# Mutational analysis of a minibinder against ferredoxin

The target was ferredoxin from Lactobacillales.

Target sequence: MPKFYTKVDQEKCIACGLCQIKAPQIYEYTEDGLAYNLIDQNTGQMPLPDALISEFKLAYTACPTNAILRKSEPFNASPSIITNN

Starting binder sequence: PNWEKFADAISKYNKYKNGELDEDNEKELKEVAKILGEEAREFFEEIVKRLDRRLKKATSKERIERIKKIKERAKDFLKEILDFVRKILRNQ

All structures and effects on binding were predicted computationally, and none was measured.

## Helix 2

The first variant carried R54Y in helix 2, where Arg54 only grazed target Ala15, Asp32 and Gly33. Predicted binding was level with the starting design, which was retained. Tyr54 rested against target Asp32 and Gly33, while binder Arg50 gained a backbone hydrogen bond and binder Arg73 lost one, so the changes may have cancelled out.

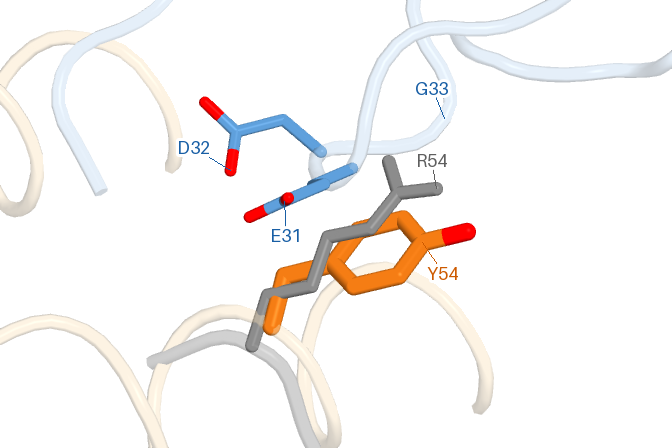
R54Y near target Glu31, Asp32 and Gly33 (blue), with the old side chain (gray) overlaid on the pose of the new one (orange). Dashes in these pictures mark polar contacts in a single prediction; the description keeps to bonds found in a majority of the models.

A40G removed the methyl group of Ala40, a helix 2 residue without lasting target contact. Predicted binding went up, and the mutation was carried forward. Gly40 made no contact either, but binder Ser11 gained a hydrogen bond to target Thr61, and binder Phe77 replaced Phe44 against target Ile14. The benefit was probably indirect, perhaps through a shift between the helices.

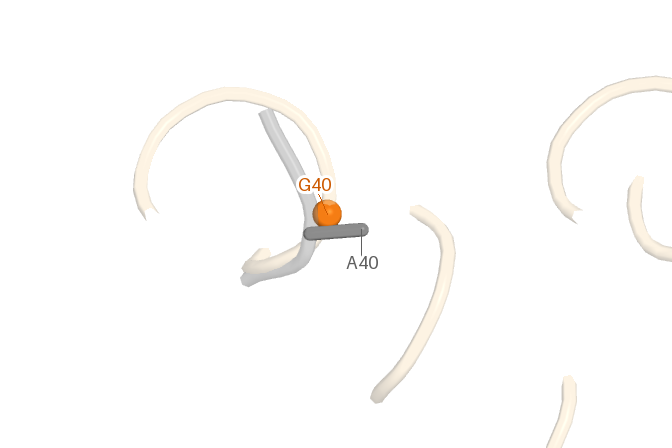
A40G, with the old binder overlaid on the new pose and no target residue close enough to show.

## Polar contacts of helices 1 and 3

E4Q and S11T were introduced together in helix 1, where Glu4 formed a salt bridge with target Lys22 and Ser11 hydrogen-bonded to the backbone and side chain of target Thr61. With both included, the binder was expected to underperform the best design so far, and neither was kept. Gln4 hydrogen-bonded to Lys22, while Thr11 retained the packing and backbone bond with Thr61 but lost the side-chain bond. The two effects could not be separated.

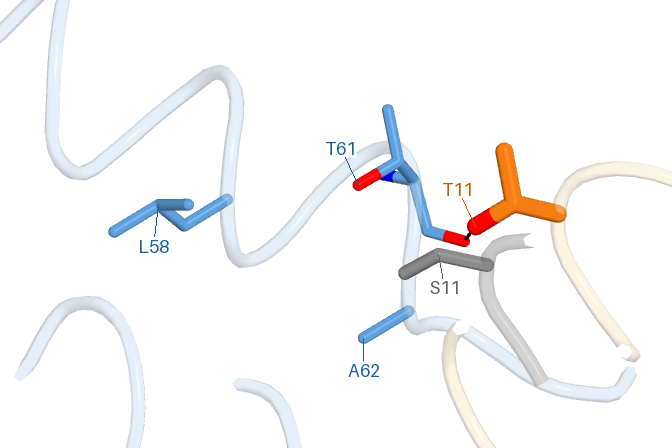
S11T beside target Leu58, Thr61 and Ala62.

R66Y replaced a helix 3 arginine that formed a salt bridge with target Asp32 and lay against target Leu34. The modelled interaction suffered greatly, and the variant was dropped. It could not be placed reliably on the target, leaving its contacts unknown. Loss of the positive charge beside Asp32 was a plausible cause.

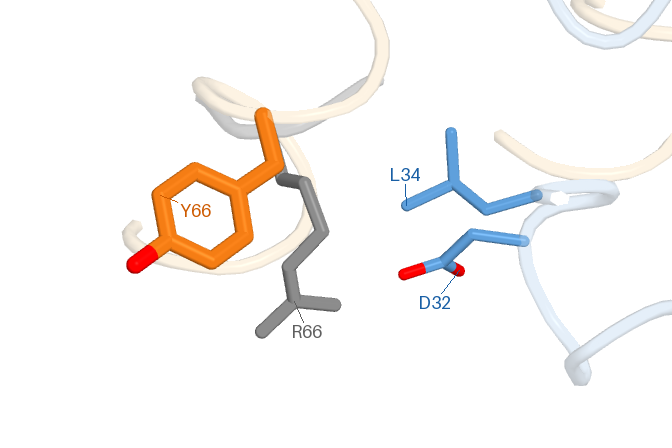
R66Y, with the variant overlaid on the earlier design's pose near target Asp32 and Leu34.

## The helix 2 face and the amino-terminal end

I47F enlarged a helix 2 side chain that touched target Cys16. Predicted binding was down against the best design so far, so Ile47 stayed. Phe47 still met Cys16, but binder Phe43 lost contact with target Cys16 and Leu18, and binder Phe77 with target Ile14. The ring may have crowded a patch better suited to an aliphatic side chain.

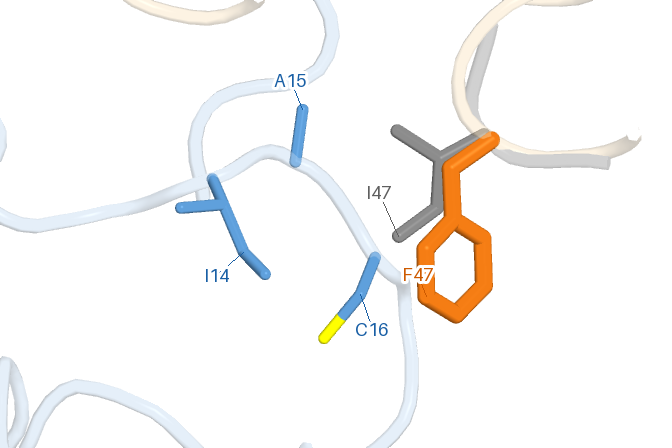
I47F beside target Ile14, Ala15 and Cys16.

The next variant combined E4H in helix 1 with L51A in helix 2. Glu4 had paired with target Lys22, whereas Leu51 only brushed target Ala15 and Asp32. Computed binding rose sharply, and both mutations were carried forward with A40G.

His4 leaned on target Ile21 in place of the salt bridge. Ala51 made no stable contact, but binder Ile47 now reached target Ile14, and binder Ile70 reached target Ala15. Closer nonpolar packing may explain the gain, although neither mutation could be credited alone.

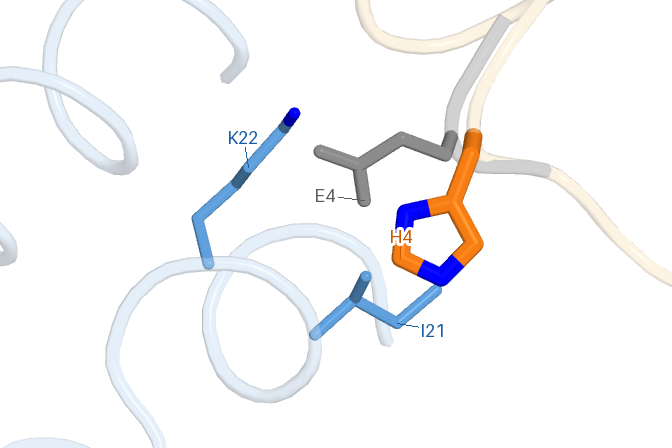
E4H beside target Ile21 and Lys22.

W3Y was paired with E62K. Trp3, in the binder's amino-terminal loop, lay against target Leu18, while Glu62 in helix 3 had no regular partner. With this pair, the binder was predicted to fall short of the best design so far, and both were discarded. Tyr3 touched target Ile21 instead, Lys62 stayed free, and binder Ile10 lost target Pro64. The smaller ring may have changed how the binder sat, though this variant did not isolate it.

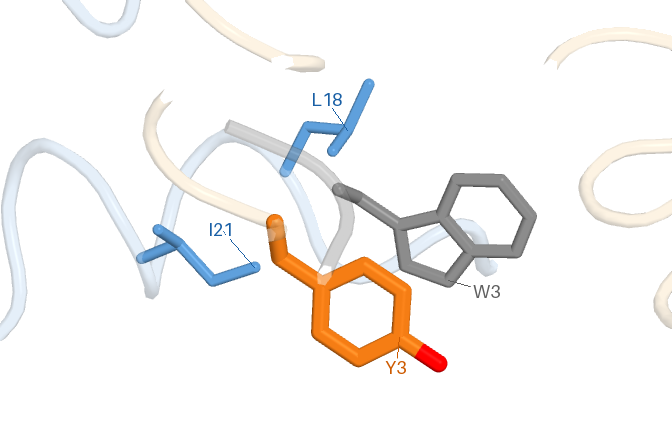
W3Y near target Leu18 and Ile21.

## The periphery of the interface

I81M altered a helix 3 residue with no persistent target contact. The predicted interaction suffered, and Ile81 was retained. Met81 also stayed off the target, yet binder Trp3 and Ala7 lost target Leu18, and binder Ile10 moved from target Pro64 to Leu18. Altered packing within the binder may have spread to the interface.

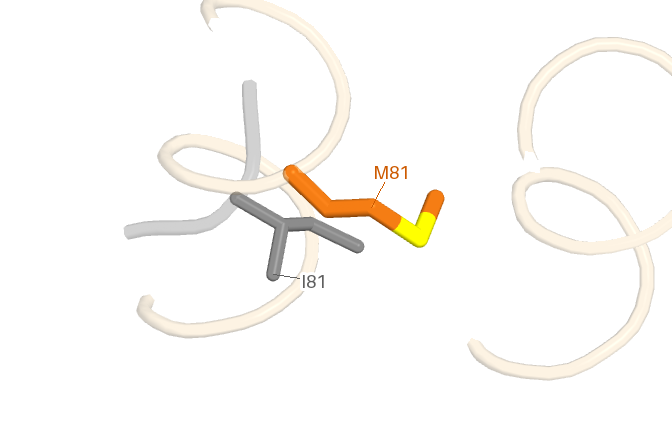
I81M, with no target residue near enough to be drawn.

K12L in helix 1 and E26T in helix 2 removed two charges, neither steadily engaged with the target. Modelled binding was flat, and the pair was not kept. The new side chains found no partners either, which likely explains the result.

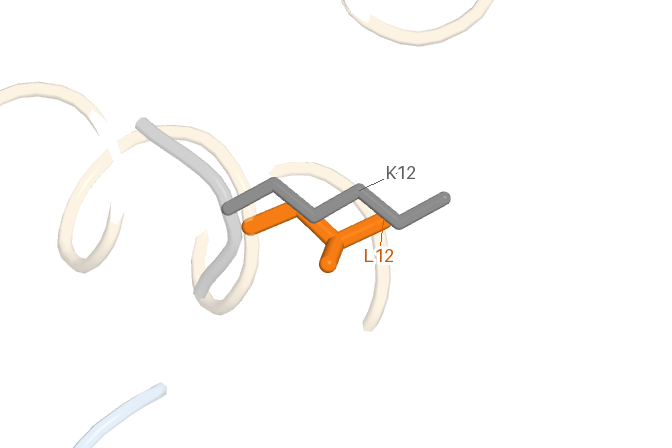
K12L, with no target residue within drawing range.

D24S changed a binder loop residue that lacked stable target contact. Predicted binding stayed put, and Asp24 was retained. Ser24 was equally unengaged, suggesting that the charge here mattered little.

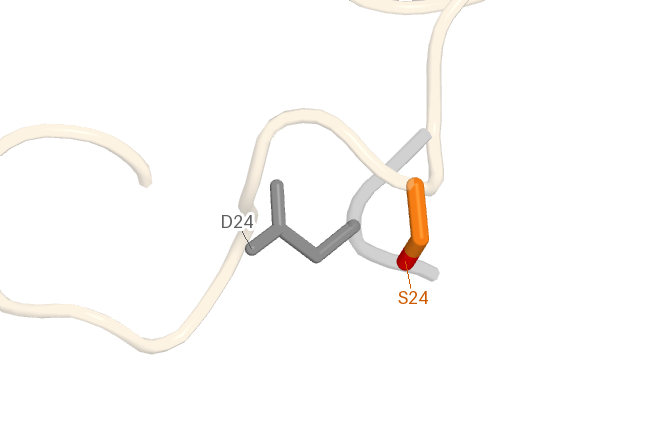
D24S, with no target residue close enough to appear.

D24S was then combined with L21I, at another binder loop position without a lasting partner. With both included, the binder was expected to track the best design so far closely, and neither was adopted. Neither new residue engaged the target, consistent with a loop that tolerates modest changes.

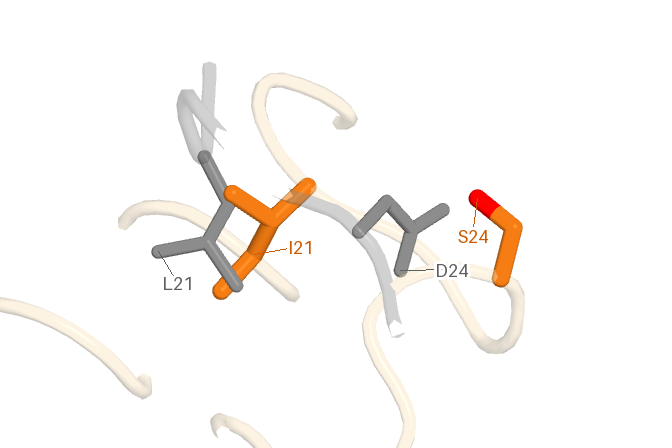
L21I and D24S, with no target residue near enough to show.

## Hydrogen bonds and salt bridges across the interface

S11T returned alongside K34R. Binder Ser11 hydrogen-bonded to target Thr61, while Lys34 in helix 2 had no consistent contact. The computed interaction suffered, and the variant was set aside. Thr11 touched Thr61 without either hydrogen bond, and Arg34 remained free. Both variants containing S11T had declined, suggesting that a beta-branched residue fits poorly here, although the mutation was never tested alone.

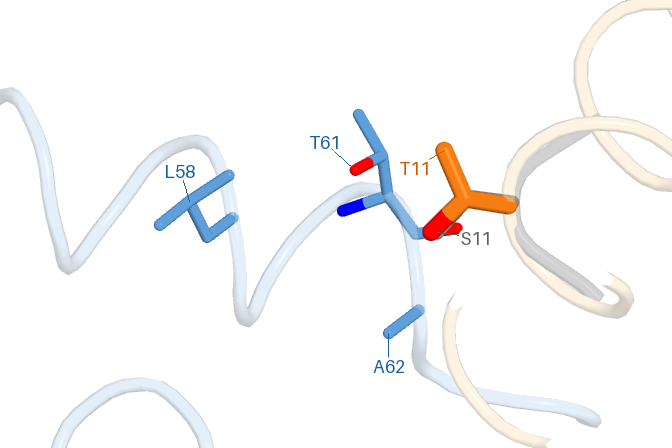
S11T with target Leu58, Thr61 and Ala62.

I47V in helix 2 was combined with R73Y in helix 3. Ile47 contacted target Ile14 and Cys16, while Arg73 hydrogen-bonded to the backbone of target Glu11 and Cys13 and lay along target Glu11 and Lys12. Predicted binding was far below the best design so far, and both were rejected.

Val47 kept only Cys16, and Tyr73 touched Ile14 without the backbone bonds. Tyrosine cannot match arginine's ability to donate hydrogen bonds to several carbonyls, a likely cost, but the shorter valine may also have contributed.

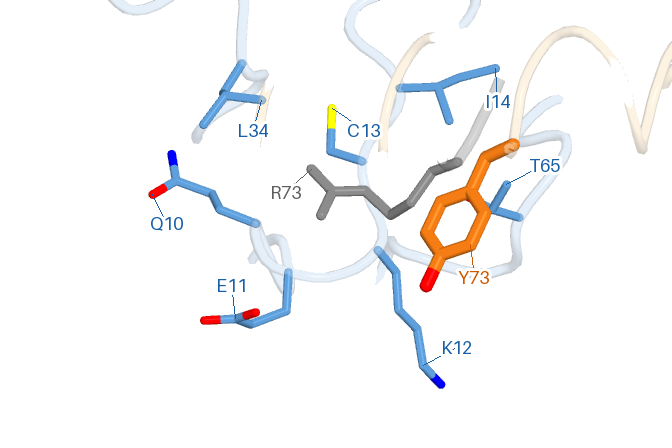
R73Y with target Gln10 through Ile14, Leu34 and Thr65.

D8W replaced a helix 1 aspartate that formed a salt bridge with target Lys22. Modelled binding went down, so Asp8 stayed. Trp8 found no stable partner, binder His4 lost target Ile21, and binder Ser11 lost its bond to the side chain of target Thr61. The indole apparently offered nothing to replace the charge pair.

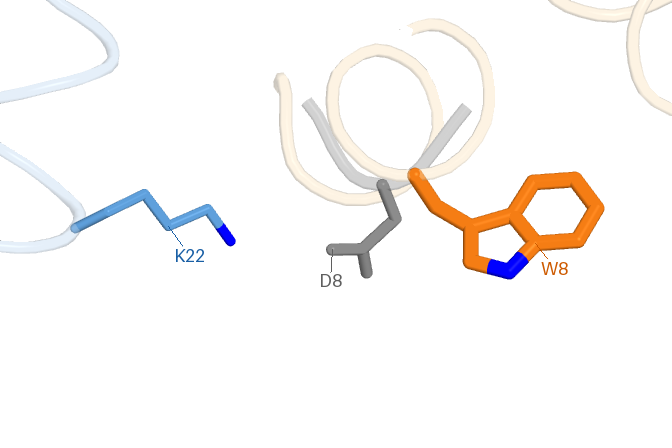
D8W near target Lys22.

## Helix 1 and its flanking segments

K15F placed an aromatic ring in helix 1, where Lys15 had no sustained target contact. With it included, the binder was predicted to perform much like the best design so far, and it was not kept. Phe15 settled against target Thr61, but contact with this small polar residue seemed to add little.

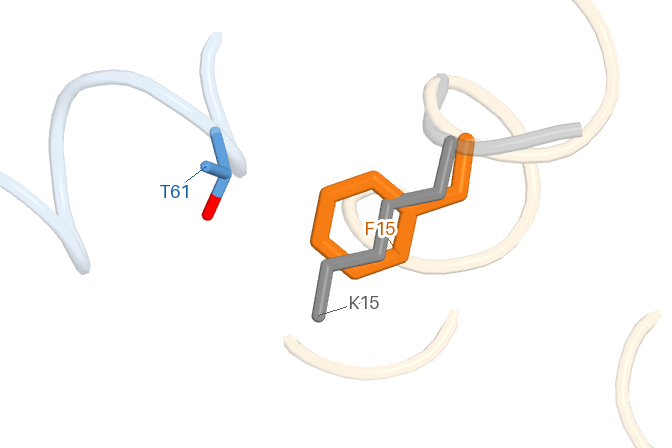
K15F beside target Thr61.

K27D reversed the charge of a helix 2 residue that did not engage the target. The computed interaction was essentially unaffected, and Lys27 was retained. Asp27 made no contact either, probably lying too far away for its charge to matter.

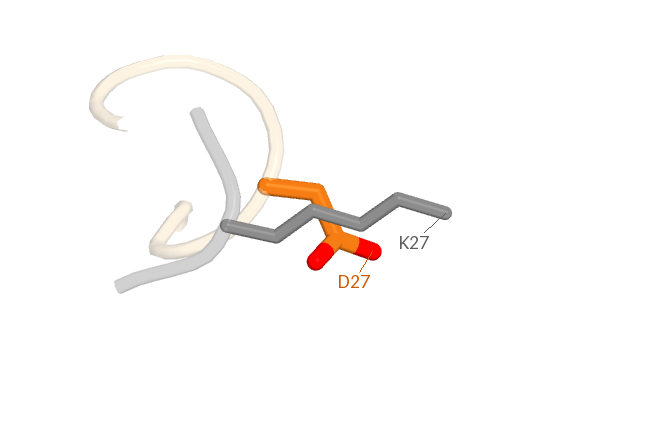
K27D, with no target residue close enough to be drawn.

W3Y was next made alone, replacing the loop tryptophan that rested on target Leu18. Predicted binding was down steeply against the best design so far, and Trp3 stayed. Tyr3 again moved to target Ile21, while binder Arg63 and Ile67 lost packing against target Asp32, and binder Ile70 lost target Ala15. The larger indole may therefore help to seat the whole binder. The contacts did not explain why the decline was milder with E62K present.

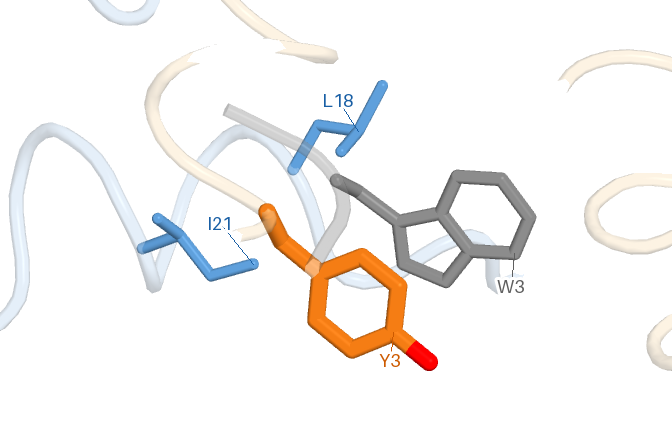
W3Y with target Leu18 and Ile21.

S11M replaced the helix 1 serine that hydrogen-bonded to target Thr61. Predicted binding held steady, and Ser11 was retained. Met11 spread across target Lys22, Leu58, Thr61 and Ala62, while binder Trp3 lost target Leu18 and binder Ile10 lost target Pro64. Broader packing by the flexible, unbranched chain may have offset these losses and the missing hydrogen bonds.

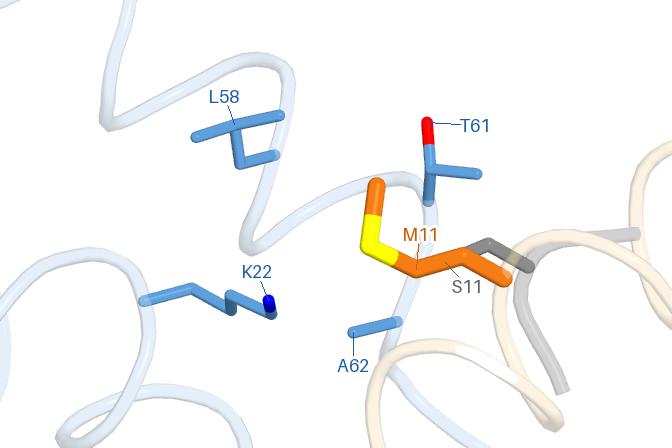
S11M among target Lys22, Leu58, Thr61 and Ala62.

## The complete interface

The best design overall carried E4H, A40G and L51A. It was predicted to bind far better than the starting design, and its interface was modelled with confidence.

Final binder sequence: PNWHKFADAISKYNKYKNGELDEDNEKELKEVAKILGEEGREFFEEIVKRADRRLKKATSKERIERIKKIKERAKDFLKEILDFVRKILRNQ

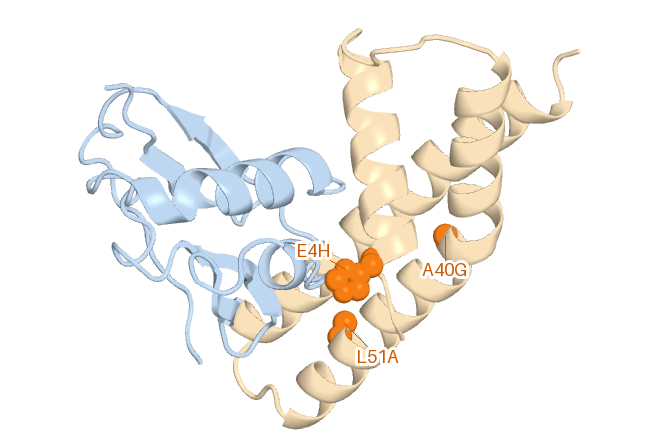
The final complex, with the target pale blue, the binder pale orange and side chains that differ from the start as orange spheres.

The predictions favor a binder that covers the target's nonpolar residues with closely fitting side chains. Binder Trp3 and Ala7 met target Leu18, and binder Ile10, Phe43 and Phe77 surrounded target Pro64. Binder Ile47, Ile70 and Ala74 covered target Ile14 through Cys16. Glycine was preferred to alanine at position 40, and His4 with Ala51 was favored as a pair.

Around this patch, the predictions favor complementary polar groups: binder Arg63 and Arg66 at target Asp32, binder Asp8 at target Lys22, and binder Arg54 and Arg73 bonding to the target backbone. Position 54 also tolerated tyrosine, and position 11 accepted serine or methionine.

They disfavor tyrosine at binder positions 3 and 66, tryptophan at 8, phenylalanine at 47 and methionine at 81. S11T and the I47V and R73Y combination also appear best avoided, although that evidence came only from paired mutations. Changing charges away from the interface brought no predicted gain over the best design.